The target was a nucleotidyltransferase family protein from Nitrobacteraceae.

Target sequence: MDMREEWLRDLAGWTSNNGSIRELWLFGSRADDTARPDSDVDLGLGLTAPVGDHDWARGNYYALGDQWQRELEAIVGRHVSLEAITPDEPGRAVVRKWVLLWRRDDEVKTENR

Starting minibinder sequence: MSKAEIIIELLPEMAAAARRFLRKIAELLREMRREDPDDPDGRERREYIQFKMVRITQDFDRFMRKFRRRLKEVFRQ

Modelled complex:
Amino acid sequence: MDMREEWLRDLAGWTSNNGSIRELWLFGSRADDTARPDSDVDLGLGLTAPVGDHDWARGNYYALGDQWQRELEAIVGRHVSLEAITPDEPGRAVVRKWVLLWRRDDEVKTENR
Amino acid sequence: MSKAEIIIELLPEMAAAARRFLRKIAELLREMRREDPDDPDGRERREYIQFKMVRITQDFDRFMRKFRRRLKEVFRQ
Repeated sequence: MDMREEWLRDLAGWTSNNGSIRELWLFGSRADDTARPDSDVDLGLGLTAPVGDHDWARGNYYALGDQWQRELEAIVGRHVSLEAITPDEPGRAVVRKWVLLWRRDDEVKTENR
Repeated sequence: MSKAEIIIELLPEMAAAARRFLRKIAELLREMRREDPDDPDGRERREYIQFKMVRITQDFDRFMRKFRRRLKEVFRQ
């Protein structure tokens, strides 16, 4: 994948602080290793599961998604395409390659190592 | 909080969600128009774009049904 190490670190930090998101995925030219230096960063969000009938994370994605996109663009210094994905999308054998960048650990809190 | 205050707080959330939905659909339509349907790779990309549009529409519909339920609860009071 074509991503700076600084970006991966800062994206993981941003994602970890957003409780609506449990997974961050990369797709597009930077996942396919076909990117130019100025190519967009294409990001997919695995959203936190609903609490009962309340799908609050999906609501946040629609209400706050433009703000999230601007914050992510500030991290990588270029346009970000931001999509919410379904759990089965990364496994589909279509034209898109998916690279997992970050996943929330439900069993273990972040440790200071 | 009064009924009017609840409705006034819901409207910006609904407007933001609708704006984002329409923008994502417009972006996907533009991407699909750039793909050559006579090229096998272009056809496969168009089919994936169509799948994404359907999924995004289903997600937005679920959001709007939840919004409608919240309004019904406000007006029942």

All structures, and all judgments of whether a mutation strengthened, weakened or maintained binding, were computed rather than measured.

## Positions 23, 59 and 66

The first variant, with serine in place of the binder's Arg23, tyrosine in place of Asp59 and glycine in place of Lys66, was a poorer predicted binder than the starting design. Arg23 had formed a salt bridge with target Asp66, and Asp59 with target Arg58, while Lys66 had no consistent partner. The variant could not be placed reliably on the target. Lost charge pairs or a helix loosened by glycine could have been responsible.

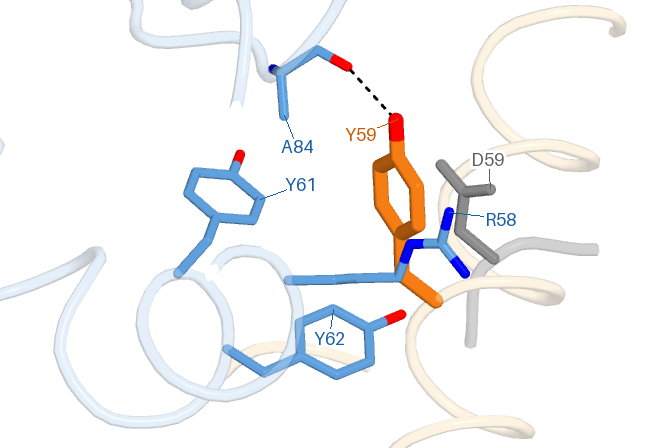
Tyrosine in place of Asp59 near target Arg58 and Tyr62, with the old side chain gray, the new one orange and target residues blue. The close-ups each come from a single predicted structure, whose polar contacts are dashed; a bond that most other predictions lack is treated as absent in the text.

## Position 51

Tyrosine in place of Phe51 was about level with the starting design by the score and was not kept. Phenylalanine had rested against target Glu89, whereas tyrosine made a hydrogen bond to target Asp88, apparently an even trade.

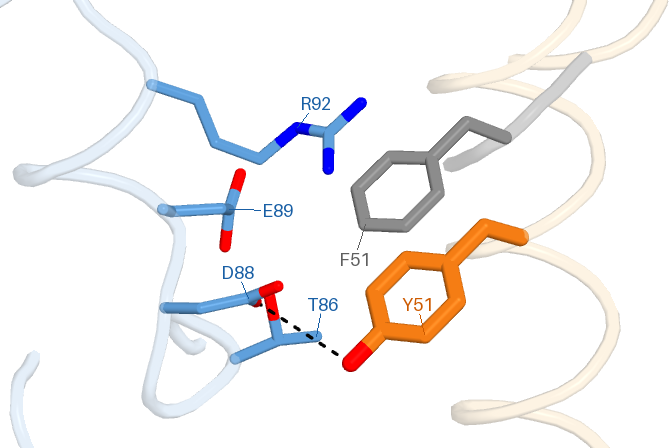
Tyrosine in place of Phe51, beside target Asp88 and Glu89.

## Position 28

Phenylalanine in place of Leu28 gave a better predicted binder, which became the best design so far. Leucine had made no lasting contact with the target, but the ring lay against target Glu83. Its longer reach probably extended the interface.

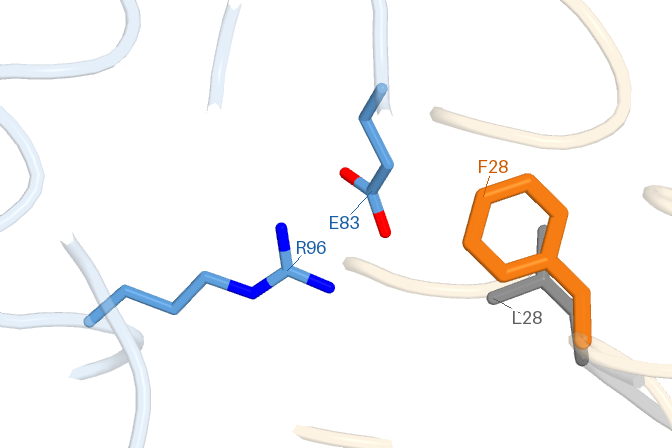
Phenylalanine in place of Leu28, with target Glu83 and Arg96.

## Position 17

With tyrosine in place of Ala17, the variant was expected to be a far weaker binder than the best design so far. Alanine's methyl group had sat against target Tyr62, and no dependable binding arrangement emerged after the mutation. There was probably too little room for a ring.

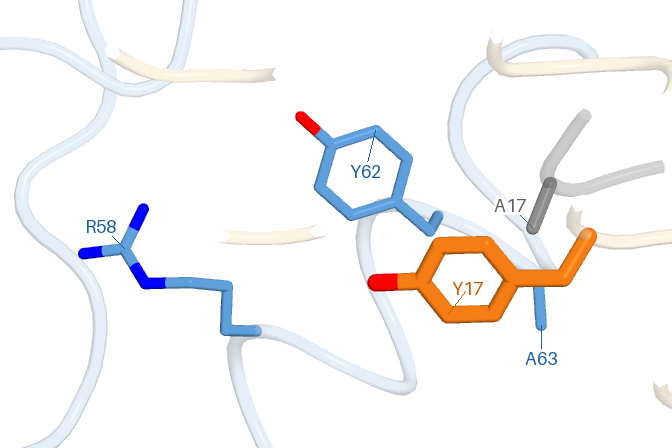
Tyrosine in place of Ala17, near target Tyr62 and Ala63.

## Position 20

Serine in place of Arg20 was inferior by the score. Arginine had formed a salt bridge with target Asp66 and hydrogen bonds to the target's Tyr61, Gln69 and Leu82 backbone. Serine was presumably too short to span that patch, and the variant's position on the target was uncertain.

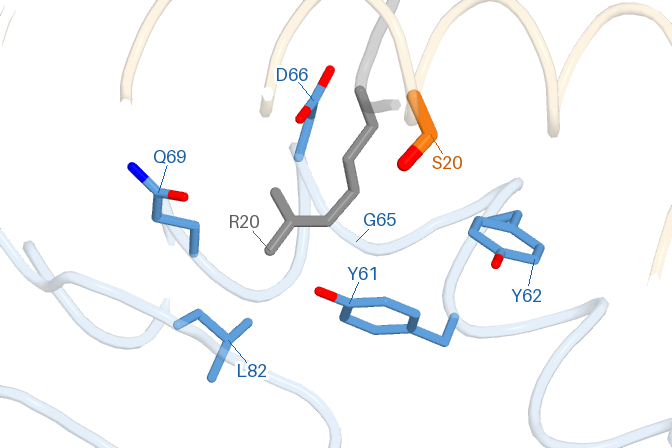
Serine in place of Arg20, with target Tyr61, Asp66, Gln69 and Leu82.

## Position 45

Leucine in place of Arg45 made a much poorer predicted binder, with no trustworthy model of the complex. Arginine had only grazed target Val95, so its contacts did not explain so large a loss.

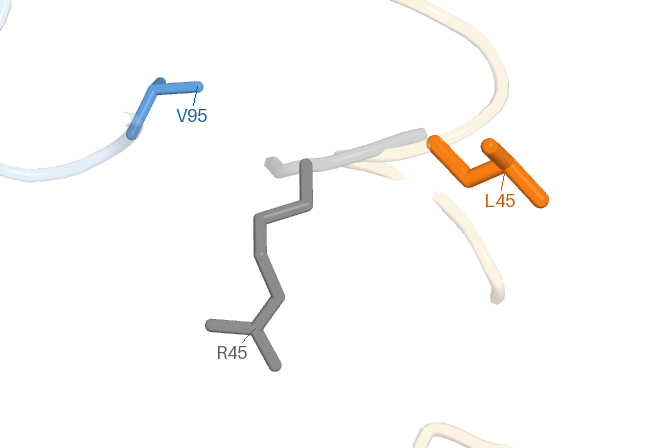
Leucine in place of Arg45 near target Val95, with the variant overlaid on the earlier design's pose.

## Positions 17, 52 and 59

A variant combining tryptophan in place of Ala17, tyrosine in place of Lys52 and tryptophan in place of Asp59 was far inferior by the score. Lys52 had formed salt bridges with target Glu83 and Glu89, and Asp59 with target Arg58, pairings that neutral rings cannot reproduce. Crowding at binder position 17 was also plausible, but the placement was unreliable and no single mutation could be blamed.

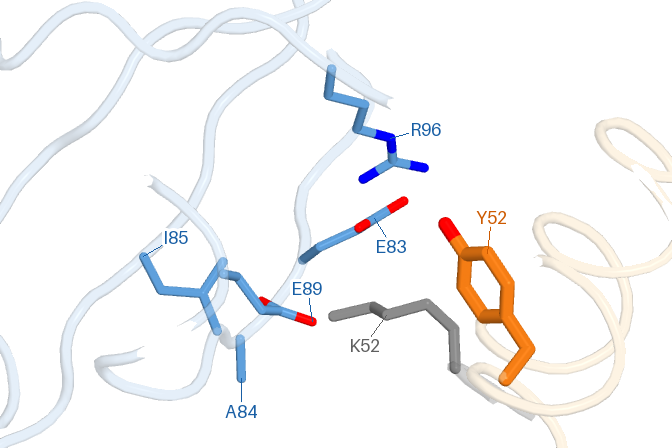
Tyrosine in place of Lys52 near target Glu83, Ala84 and Glu89, with the variant overlaid on the earlier design's pose.

## Positions 24 and 60

A far weaker binder was expected from valine in place of Lys24 together with alanine in place of Phe60. Lys24 had donated a hydrogen bond to the backbone of target Leu82, which valine's side chain cannot do. Phe60 had only brushed target Tyr62, though it may also have supported the binder's fold. The complex was too uncertain to reveal new contacts.

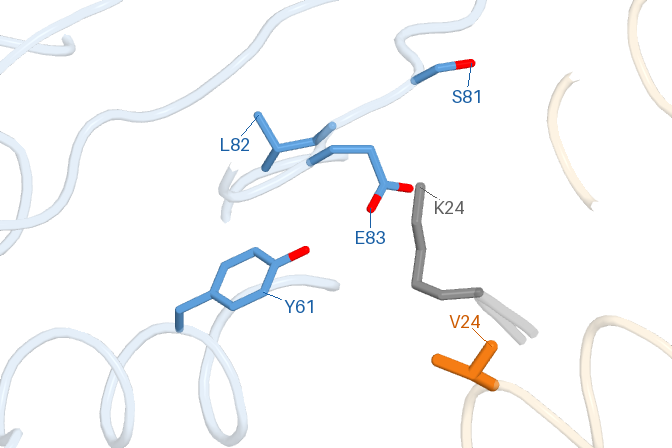
Valine in place of Lys24, near target Ser81, Leu82 and Glu83.

## Position 11

Valine in place of Leu11 was superior by the score and joined Phe28 in the best design so far. Neither side chain consistently touched the target, so the contacts left the gain unexplained.

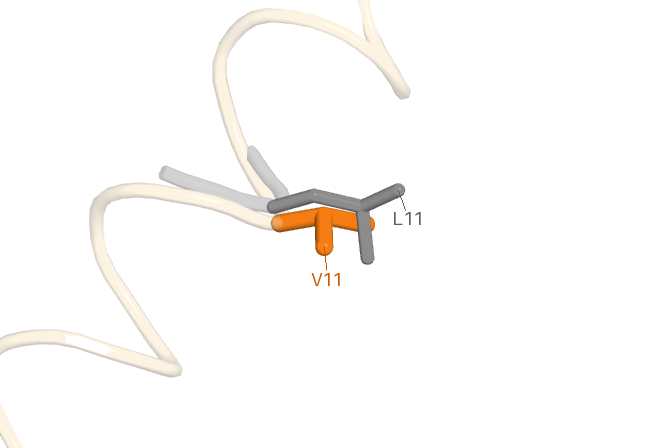
Valine in place of Leu11, with no target residue close enough to be drawn.

## Position 52

Arginine in place of Lys52 gave a comparable predicted binder and was not carried forward. The binder shifted on the target. Arginine retained the salt bridge to target Glu83, exchanged target Glu89 for Asp42, and reached target Ser81 and Phe27. Contacts elsewhere came and went, including the loss of binder Glu31's pairing with target Arg96, and the changes seemed to cancel.

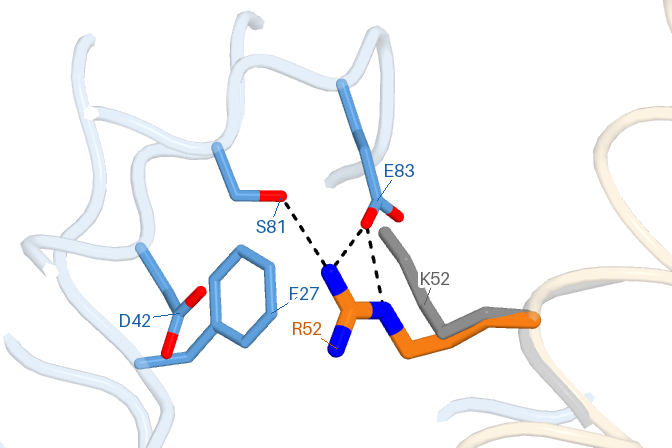
Arginine in place of Lys52 among target Phe27, Asp42, Ser81 and Glu83, with the old binder overlaid on the new pose.

## Positions 20, 23 and 56

Tryptophan in place of Arg20, lysine in place of Arg23 and glutamate in place of Ile56 produced a far better predicted binder, and all three were kept. Trp20 gave up arginine's salt bridge but still hydrogen-bonded to target Tyr61, and its broad ring spread across target Tyr61, Tyr62, Gly65, Asp66, Gln69 and Leu82. Lys23 preserved the charge pair with target Asp66 and added a hydrogen bond to target Gln69.

Where Ile56 had hardly reached target Tyr62, Glu56 leaned on it and hydrogen-bonded to it through side chain and backbone. The binder's Phe21, Phe60 and Phe63 also closed around that tyrosine. Enclosing it more fully may have driven the gain, though the credit belonged to the mutations as a group.

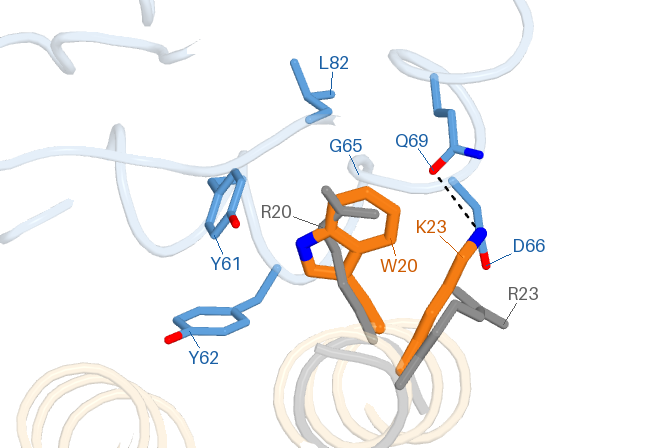
Tryptophan in place of Arg20 and lysine in place of Arg23, with target Tyr61, Tyr62, Asp66 and Gln69.

## Position 20 again

Tyrosine in place of Trp20 was expected to bind about as well as the best design so far, and tryptophan stayed. The smaller ring still covered target Tyr61, Tyr62, Gly65 and Asp66, but lost the hydrogen bond and the reach to target Gln69 and Leu82. Covering the middle of the patch was perhaps what mattered most.

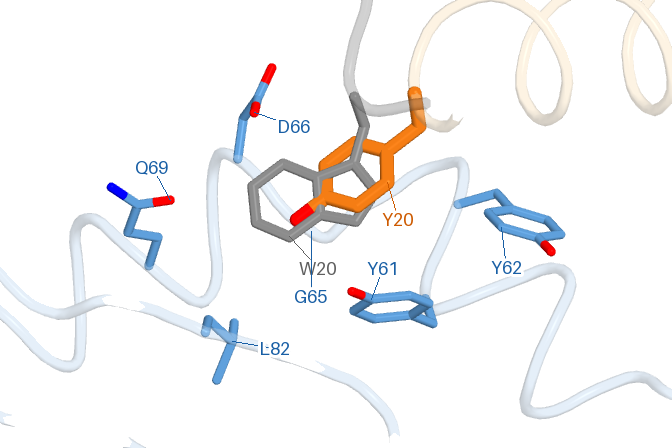
Tyrosine in place of Trp20, beside target Tyr61, Tyr62, Gly65 and Asp66.

## Positions 20, 24 and 45

The variant with phenylalanine in place of Trp20, tyrosine in place of Lys24 and isoleucine in place of Arg45 was greatly inferior by the score. Phe20 covered only target Tyr61, Tyr62 and Gly65. Tyr24 hydrogen-bonded to the target backbone at Ala84 instead of Leu82, and Ile45 settled against target Val95. Binder Phe21 and the Glu56 backbone also lost their hold on target Tyr62. Any of the mutations could have contributed.

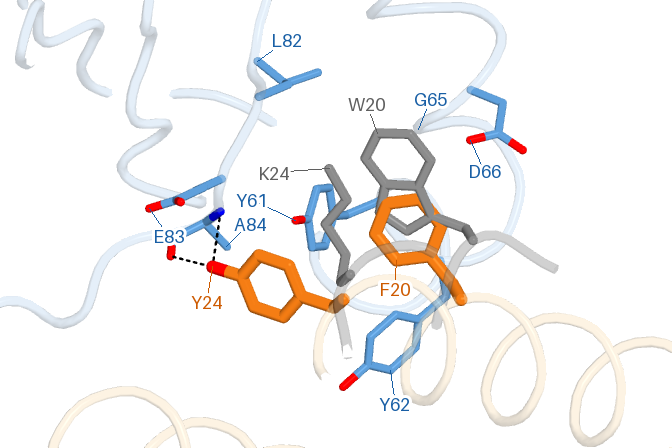
Phenylalanine in place of Trp20 and tyrosine in place of Lys24, with target Tyr61, Tyr62, Leu82 and Ala84.

## Position 48

With arginine in place of Tyr48, the design was a far poorer predicted binder. Tyrosine had lain against target Glu89 and Arg96 and hydrogen-bonded to the glutamate. Arginine met target Val94 instead, and binder Glu31 lost its salt bridge to target Arg96. A flexible, positive side chain probably suited the space beside that target arginine less well than a neutral ring.

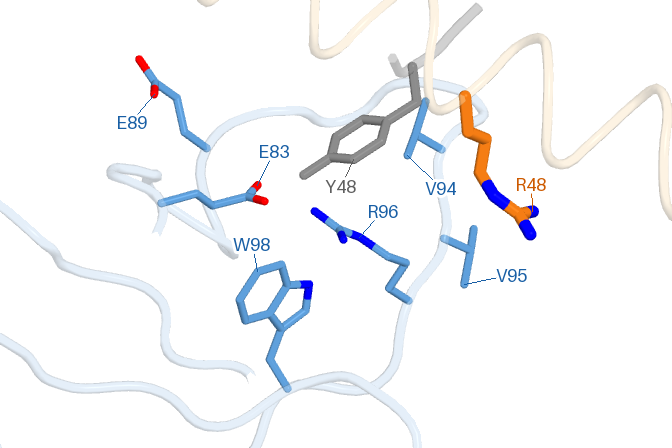
Arginine in place of Tyr48, near target Glu89, Val94 and Arg96.

## Positions 17 and 27

Glycine in place of Ala17 plus lysine in place of Glu27 was expected to make a stronger binder, and both entered the best design so far. Glycine only skimmed target Tyr62 and Ala63. Glu27 had lacked a regular partner, whereas lysine formed a salt bridge with target Glu83, despite the like charge of target Arg96 nearby. Binder Arg62 also paired with target Asp55. The new charge pairs may have helped, but neither mutation was tested alone.

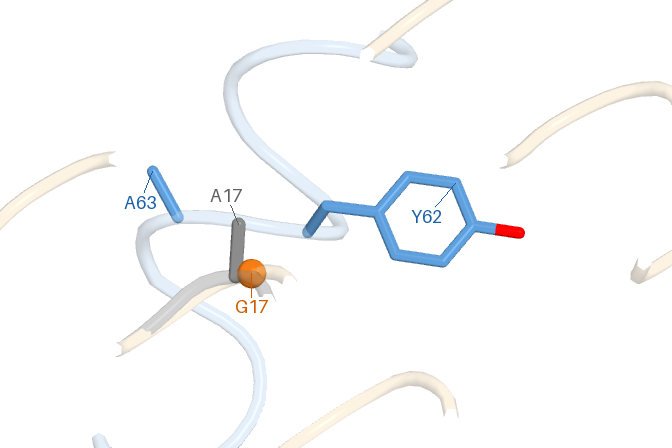
Glycine in place of Ala17, beside target Tyr62 and Ala63.

## Position 55

Glutamine in place of Arg55 was roughly equivalent by the score and was not adopted. Arginine had rested on target Thr86, close to the positive target Arg58. Glutamine made only faint contact with target Thr86 and Glu89, so reduced repulsion may have offset reduced packing.

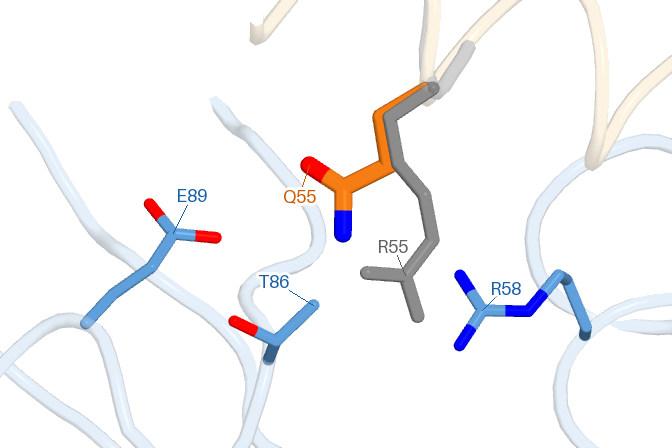
Glutamine in place of Arg55, with target Arg58, Thr86 and Glu89.

## Position 60

Aspartate in place of Phe60 was expected to yield a much weaker binder and was dropped. Phenylalanine had been part of the cluster around target Tyr62, and without it no convincing complex was modelled. Burying a short, charged side chain among those rings was probably costly.

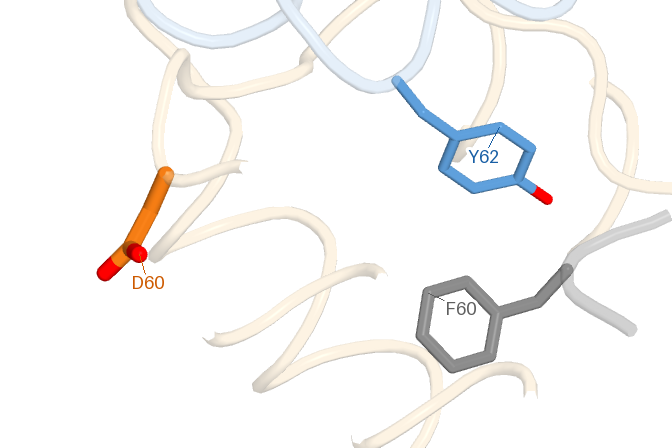
Aspartate in place of Phe60 near target Tyr62, with the variant overlaid on the earlier design's pose.

## The final design and what the target wanted

The best design overall was a far better predicted binder than the start, with a confidently modelled interface. Its new residues were Val11, Gly17, Trp20, Lys23, Lys27, Phe28 and Glu56.

Final sequence: MSKAEIIIELVPEMAAGARWFLKKIAKFLREMRREDPDDPDGRERREYIQFKMVRETQDFDRFMRKFRRRLKEVFRQ

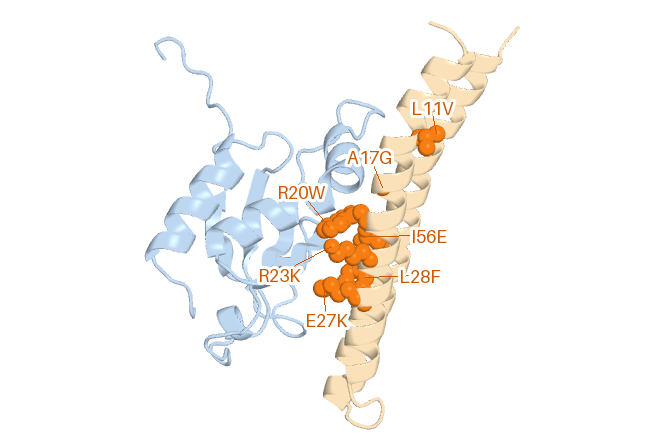
The final complex, with the target pale blue, the binder pale orange and side chains that differ from the start as orange spheres.

The predictions favored a binder that surrounded target Tyr62, using tryptophan or tyrosine at position 20 alongside Phe21, Glu56, Phe60 and Phe63, with a small residue at 17. They also favored phenylalanine at binder position 28 against target Glu83, and tyrosine at 48 against target Glu89 and Arg96.

Around these rings, the preferred designs matched the target's charges. Positive side chains at binder positions 23, 27 and 52 faced the target's Asp66, Glu83 and Glu89, binder Asp59 faced target Arg58, and binder Lys24 reached the backbone of target Leu82. Most evidence for these pairings came from combined mutations, making it less certain.

The binder changes to avoid, by the same predictions, were a bulky ring at 17, a short side chain like serine at 20, arginine at 48 and aspartate at 60. Both variants with a hydrophobic residue in place of Arg45 also fared badly, so light contact with the target was no guarantee that a position was free to change.